# Side-chain replacements in a minibinder against a PTS component IIB

The target was the PTS family mannose/fructose/sorbose porter component IIB of Liquorilactobacillus vini.

Target sequence: MRIFKKKGEIKVIQLLRVDHRLLHGQVVFSWCSQLNPNCILIADDNIVNDSVRISALRLGKPNDTKLVIKNVSDSISAINSGKTDKYNLIIIVPNIEEAVTLAKNVKQITSINLGGTKANKLTHPISNMVNVTDEEEKLLREVIGLGKEVYIQAVPSEQRREFK

Starting binder sequence: GEEERQRLKKAIKNAIFEIIDALPYIIYFLMLLVGEDPRDGNVEAEGAKKITLDVKVSDETAKTIRKMIKAPKTLKESLYALLKLVDAFM

The predicted pose of the binder on its target:
Amino acid sequence: MRIFKKKGEIKVIQLLRVDHRLLHGQVVFSWCSQLNPNCILIADDNIVNDSVRISALRLGKPNDTKLVIKNVSDSISAINSGKTDKYNLIIIVPNIEEAVTLAKNVKQITSINLGGTKANKLTHPISNMVNVTDEEEKLLREVIGLGKEVYIQAVPSEQRREFK
Amino acid sequence: GEEERQRLKKAIKNAIFEIIDALPYIIYFLMLLVGEDPRDGNVEAEGAKKITLDVKVSDETAKTIRKMIKAPKTLKESLYALLKLVDAFM
């Protein structure tokens, strides 16, 4: 007897993570092991032109997991059209601005995980691994104003800490 | 003491993650040497351009490189298994 797979079954977006390193071994070992996604979407306007980094991501992804790399607007369109509804989806973006753009334009997204951002002369630390500018804090508070959560948690085993 | 053990555990895990994160670039370079494309049917990435090296390697060297390219799943899996062992015993 042959069982047909249903097309387009809705899956909850399991994670929207800000991580300047995108997908790397710690994320694979912790978040991917915990959430067991069958699809990882990397959304970023700059990555689509970085063939070396794309090749490294291809070679580093979890086995039997689909990797999708799109710019931000195409990522929003793919999610809102229902194209991704058949997956257990993790979304990773390299910066806060792109996470906020996704959260404002995708109703399914209910939270932003702050995993890691770079320090520079305009940032201040809000955790060991997360550095933000004043403008990025304003953007995150706009997301909170939409009724969505923002939290700091580098790995699932750490205590989740709410950003306010 | 317990603090020193946890520092050692963290240092070991960080070193293993550094190796895991470097491995894709090393394998990609090896693939470029023999003209292979790291395509995987489970990857969808638009706009990426193909990079090539204009390099000749001997047939024997190419054979060795192709063996190394075929082992990245085993090496990656072994390093993740090692991380699990470190977690279990430290």

Every structure and binding effect described here came from computation rather than experiment.

1. Applied to the starting binder, our initial reference, D21T, Y25M and G47W were predicted to disfavor binding strongly. No reliable complex emerged. In the binder's first helix, D21 had formed a salt bridge with target R21 and a hydrogen bond to the target's G25 backbone, while Y25 lay against target V52 and A56. Threonine lacks the charge for that bridge.

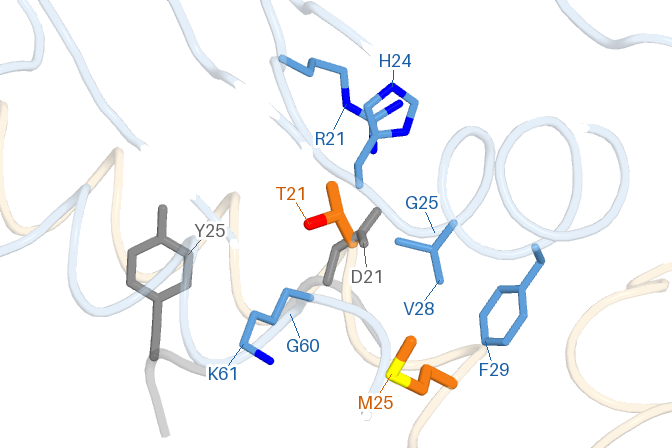
D21T and Y25M near target R21, H24 and G25, with old side chains gray, new ones orange and target residues blue. Dashes in these pictures mark polar contacts in a single prediction; some don't hold up in repeat predictions, and the text doesn't count them.

2. D21Q, P24Y and I27Y likely made a much looser binder than the reference. The model could not place it with confidence. Binder P24 and I27 had both rested on target L59, so two bulky rings may have crowded that patch, while glutamine removed the charge facing target R21.

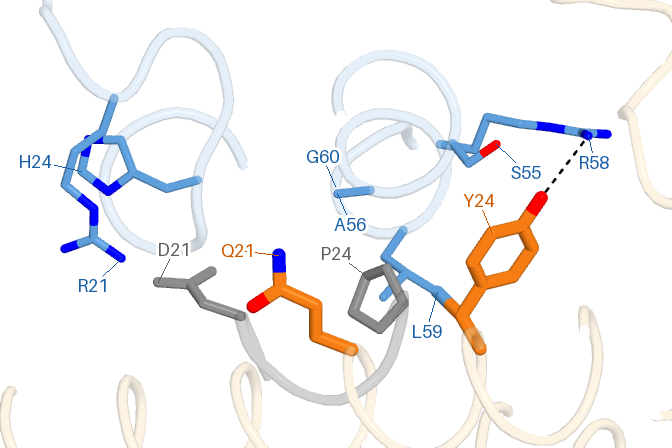
P24Y and D21Q near target R21, A56 and L59.

3. With N42W, A48S and L83V, predicted binding deteriorated. Binder loop residue N42 had paired backbone to backbone with target L67; tryptophan instead leaned on target I54 and R58. Binder S48 gave up alanine's contact with I54, though V83 still reached target F29. The loop apparently rearranged at a cost.

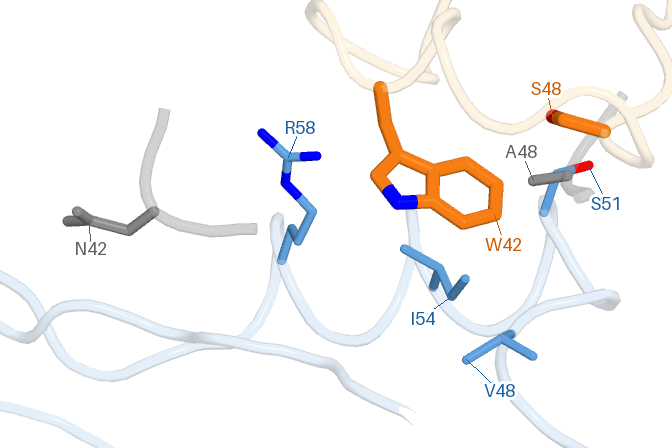
N42W and A48S near target I54 and R58, with the old binder laid onto the new pose.

4. The variant carrying Y28F, Y80V and L83M showed a large loss of computed affinity. Binder F28 kept tyrosine's contacts with target V52 and S55. In the second helix, however, Y80 had covered target G25, V28 and F29, whereas valine reached only F29. Binder M83 and K84 both left F29, so poorer coverage of this hydrophobic patch was a plausible cause.

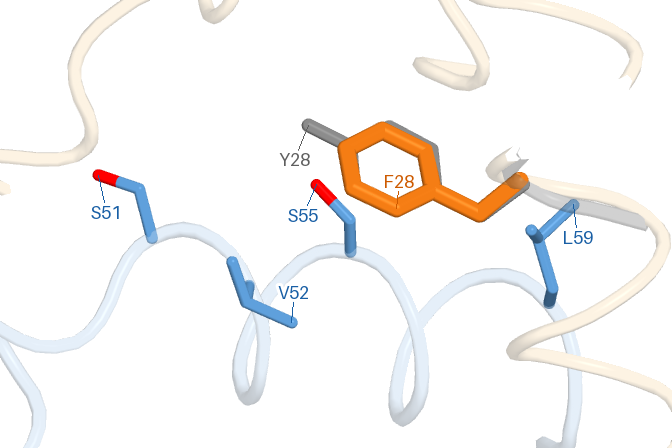
Y28F beside target V52 and S55.

5. F17Y, D21L and E44D greatly weakened predicted affinity. The binding geometry became uncertain. Binder F17 had nestled against target G25, Q26 and F29, and E44, in the binder's strand, had made backbone hydrogen bonds to target L67 and I69. Those two replacements were conservative, whereas leucine offered target R21 no charged partner.

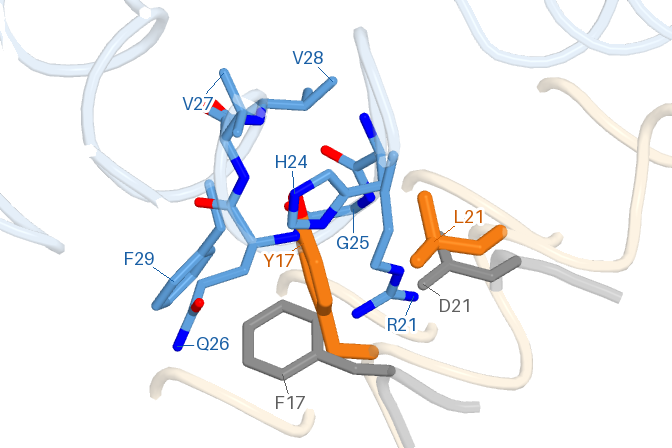
F17Y and D21L near target R21, G25 and F29, laid onto the reference pose.

6. Y28L, A48E and K70E probably gave a better binder. Loop residue E48 kept alanine's contact with target I54 and added a salt bridge to target R58, a plausible source of the gain. Binder L28 retained target S55 but released V52, and binder position 70 made no lasting contact before or after. This variant became the reference.

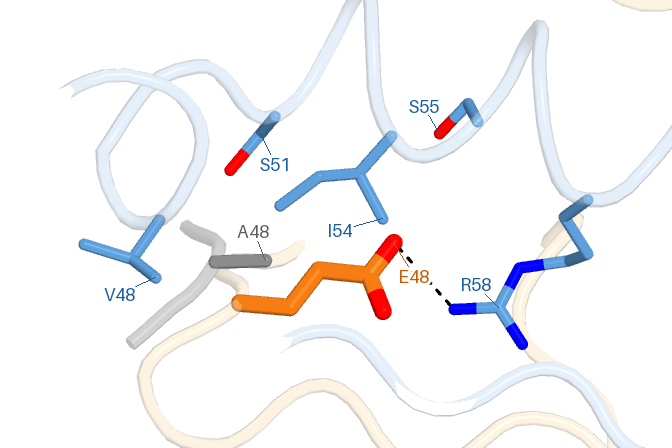
A48E beside target I54 and R58.

7. Applied to that reference, P24K, D40N and E44K disfavored binding in the model. Binder E44 had formed salt bridges with target K66 and K70; lysine preserved the backbone pairing but put positive charge beside K70, probably an unfavorable exchange. Binder N40 lost aspartate's backbone hydrogen bond to target R58, and K24 touched target L59 and G60 instead of A56 and L59.

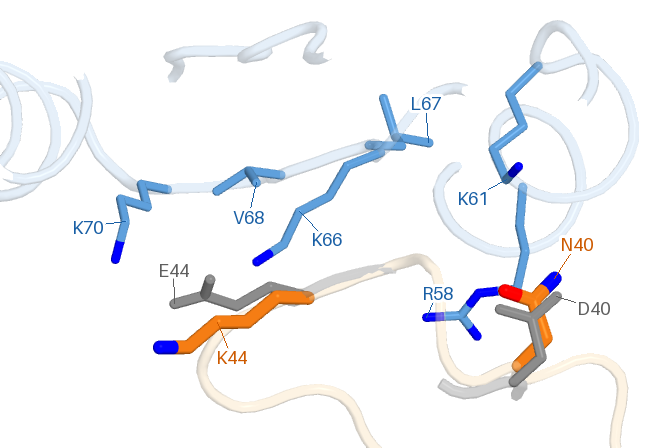
E44K and D40N near target R58, K66 and K70.

8. I20T, D21E and E44H were expected to make the binder far looser. No dependable pose was found. Binder I20 had only grazed target G25, and histidine removed an acid from between the target's lysines. Glutamate kept the charge at binder position 21, hinting that length might matter there too, although the accompanying replacements left this unresolved.

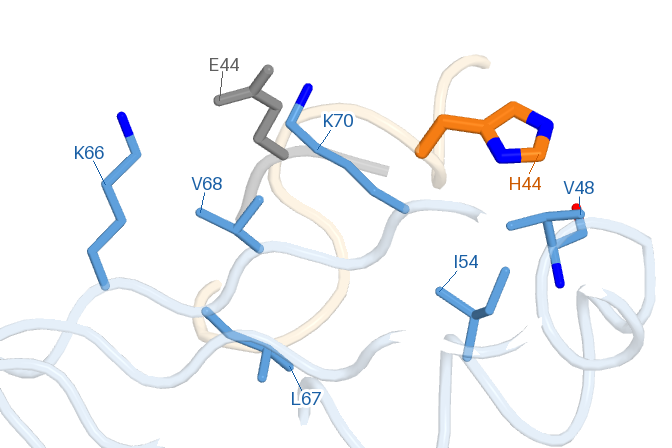
E44H near target K66 and K70, laid onto the reference pose.

9. With D37N, R39K and I51L, all in binder loops, modelled binding improved over the reference. Position 37 stayed off the target, K39 touched target R58 less than arginine had, and L51 kept isoleucine's contacts with target S51 and V52. Elsewhere, binder D21 settled against target H24 and Y25 regained target V52. The replaced residues' own contacts did not explain the gain. This variant became the reference.

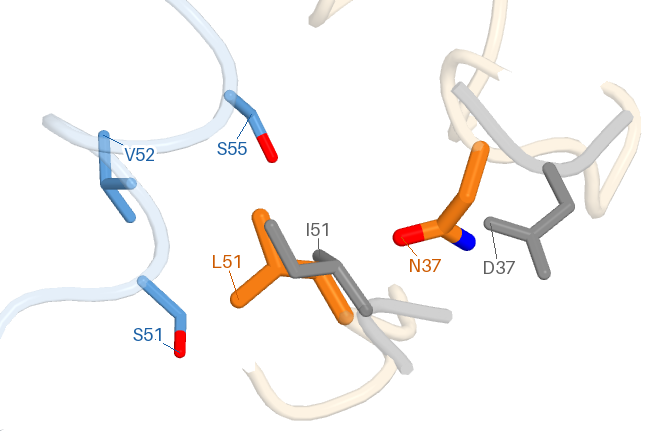
I51L and D37N, with target S51, V52 and S55.

10. Compared with the new reference, the variant with L28Y, P38V and E46D lost predicted affinity. Binder Y28 recovered target V52, but V38 lacked proline's contact with target S55, and nearby D40 let go of target R58. Binder D46 kept the salt bridge to target K70 but lost glutamate's packing there and its hydrogen bond to the target's N71 backbone, perhaps through shorter reach.

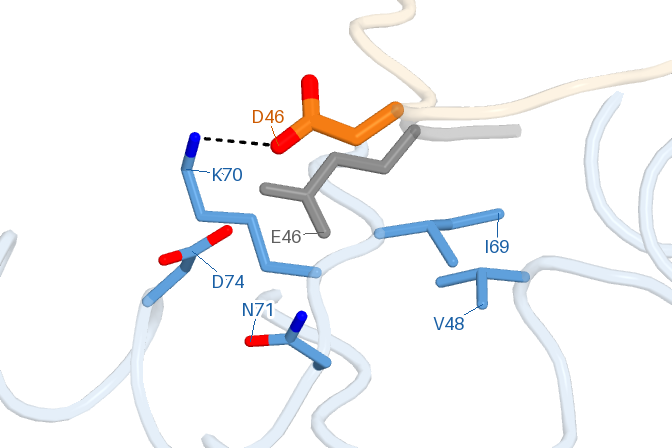
E46D near target K70, N71 and D74.

11. F17K, I27F and Y80F sharply weakened computed affinity. Binder K17 abandoned the ring's contacts with target G25, Q26 and F29, while F80 held only F29 and F27 merely brushed target L59. A flexible, charged lysine seemed a poor substitute for an aromatic ring on this surface.

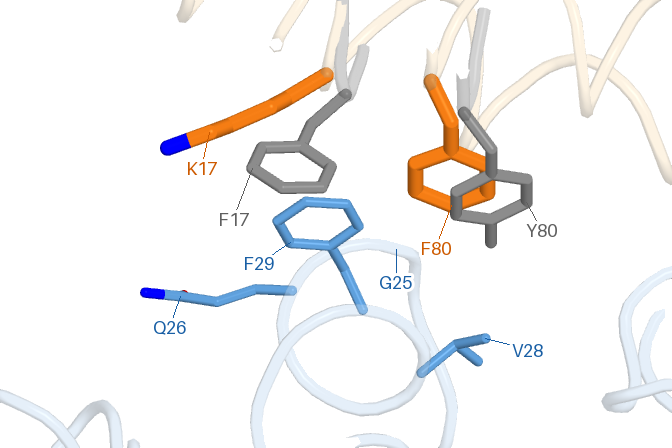
Y80F and F17K near target G25, Q26, V28 and F29.

12. K13L, P24F and D40L probably produced a much worse binder. Its position on the target could not be established. Binder K13 had scarcely reached target F29, but D40 had formed a salt bridge with target K61, which leucine cannot make. Phenylalanine may also have been too large for proline's place against target A56 and L59.

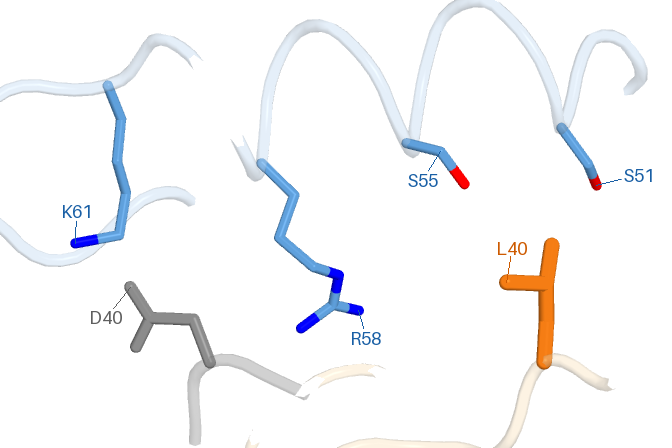
D40L near target R58 and K61, laid onto the reference pose.

13. Applied to the reference, Y25W, K39D and L83Y strongly disfavored predicted binding. Binder W25 added target R53 to tyrosine's contacts, and D39 lost a marginal contact with target R58. Binder Y83 still met target F29, but Y80 slipped off target V28 and K84 off F29. The larger rings may have disturbed how the helices sat.

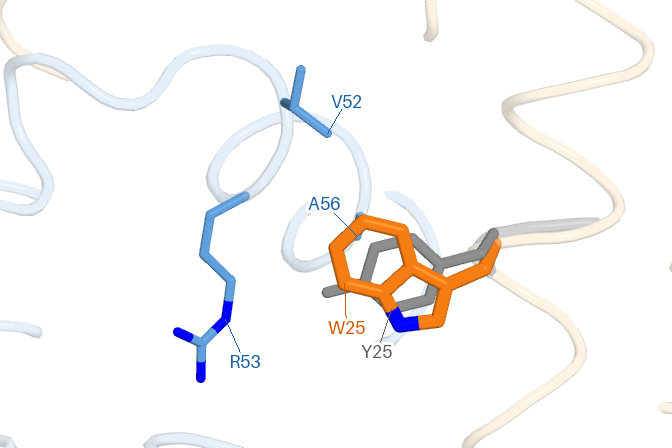
Y25W beside target V52, R53 and A56.

14. D21G, E44K and E46N likely loosened binding substantially. The model settled on no trustworthy arrangement. These replacements removed the acids that had paired with target R21, K66 and K70, and glycine may also have destabilized the binder's first helix.

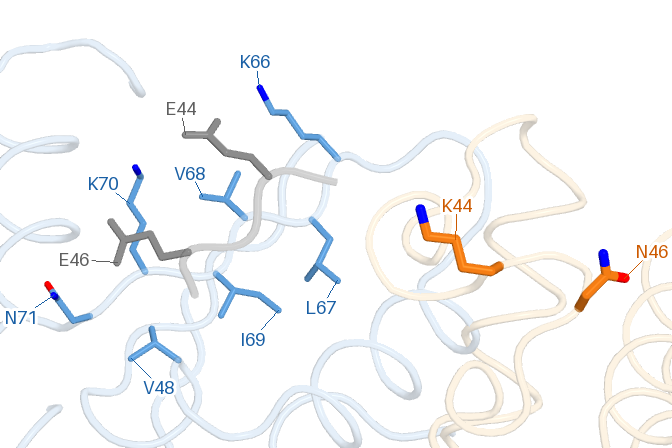
E46N and E44K near target K66 and K70, laid onto the reference pose.

15. With K39A, A45E and E46W, computed binding fell below the reference. Binder position 39 remained peripheral, but E45 lost alanine's contact with target I69. Binder W46 lay against target K70 without glutamate's salt bridge or its backbone hydrogen bond to I69. The pairing along the target's strand appeared to have frayed.

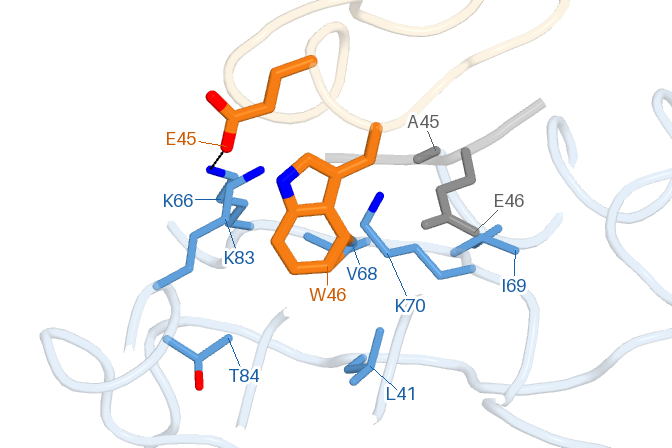
E46W and A45E near target I69 and K70, with the old binder laid onto the new pose.

16. The variant bearing K39L, Y80F and L83A showed lower predicted affinity than the reference. Binder L39 stayed marginal, A83 still touched target F29, and F80 kept all of tyrosine's contacts, so the missing hydroxyl alone probably did not explain its retreat in variant 11. Farther away, binder E46 lost its salt bridge to target K70. The local contacts offered no clear explanation.

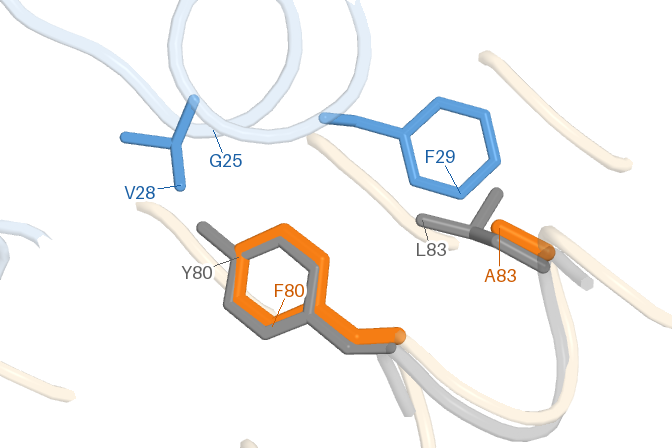
Y80F and L83A beside target G25, V28 and F29.

The best design overall was variant 9, which carried Y28L, D37N, R39K, A48E, I51L and K70E. It had a confidently modelled interface and was predicted to bind far better than the starting binder.

Final binder sequence: GEEERQRLKKAIKNAIFEIIDALPYIILFLMLLVGENPKDGNVEAEGEKKLTLDVKVSDETAKTIRKMIEAPKTLKESLYALLKLVDAFM

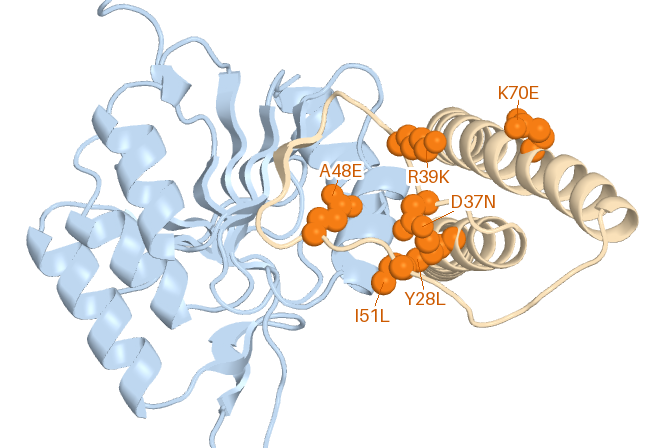
The final complex, with the target pale blue, the binder pale orange and side chains differing from the start as orange spheres.

Because replacements always came in groups, the preferences at individual positions remained inferences. The predictions favored aromatic binder residues F17 and Y80 over the target's G25 and F29 patch, with L83 alongside. Against the target helix bearing V52, A56 and L59, they favored compact P24, aliphatic I27 and the ring of Y25. Along the target's L67 to I69 strand, they favored continuous backbone pairing from binder residues 42 to 46, with a small side chain at 45.

The target's basic residues were best met by binder acids: D21 for target R21, D40 for K61, E44 for K66 and K70, E46 for K70, and E48 for R58. Every variant that replaced D21 lacked a reliable pose, even with glutamate there. The predictions argued against removing or reversing these charges, putting large rings at binder positions 24, 27, 42 or 46, and giving up the aromatic cover around target F29.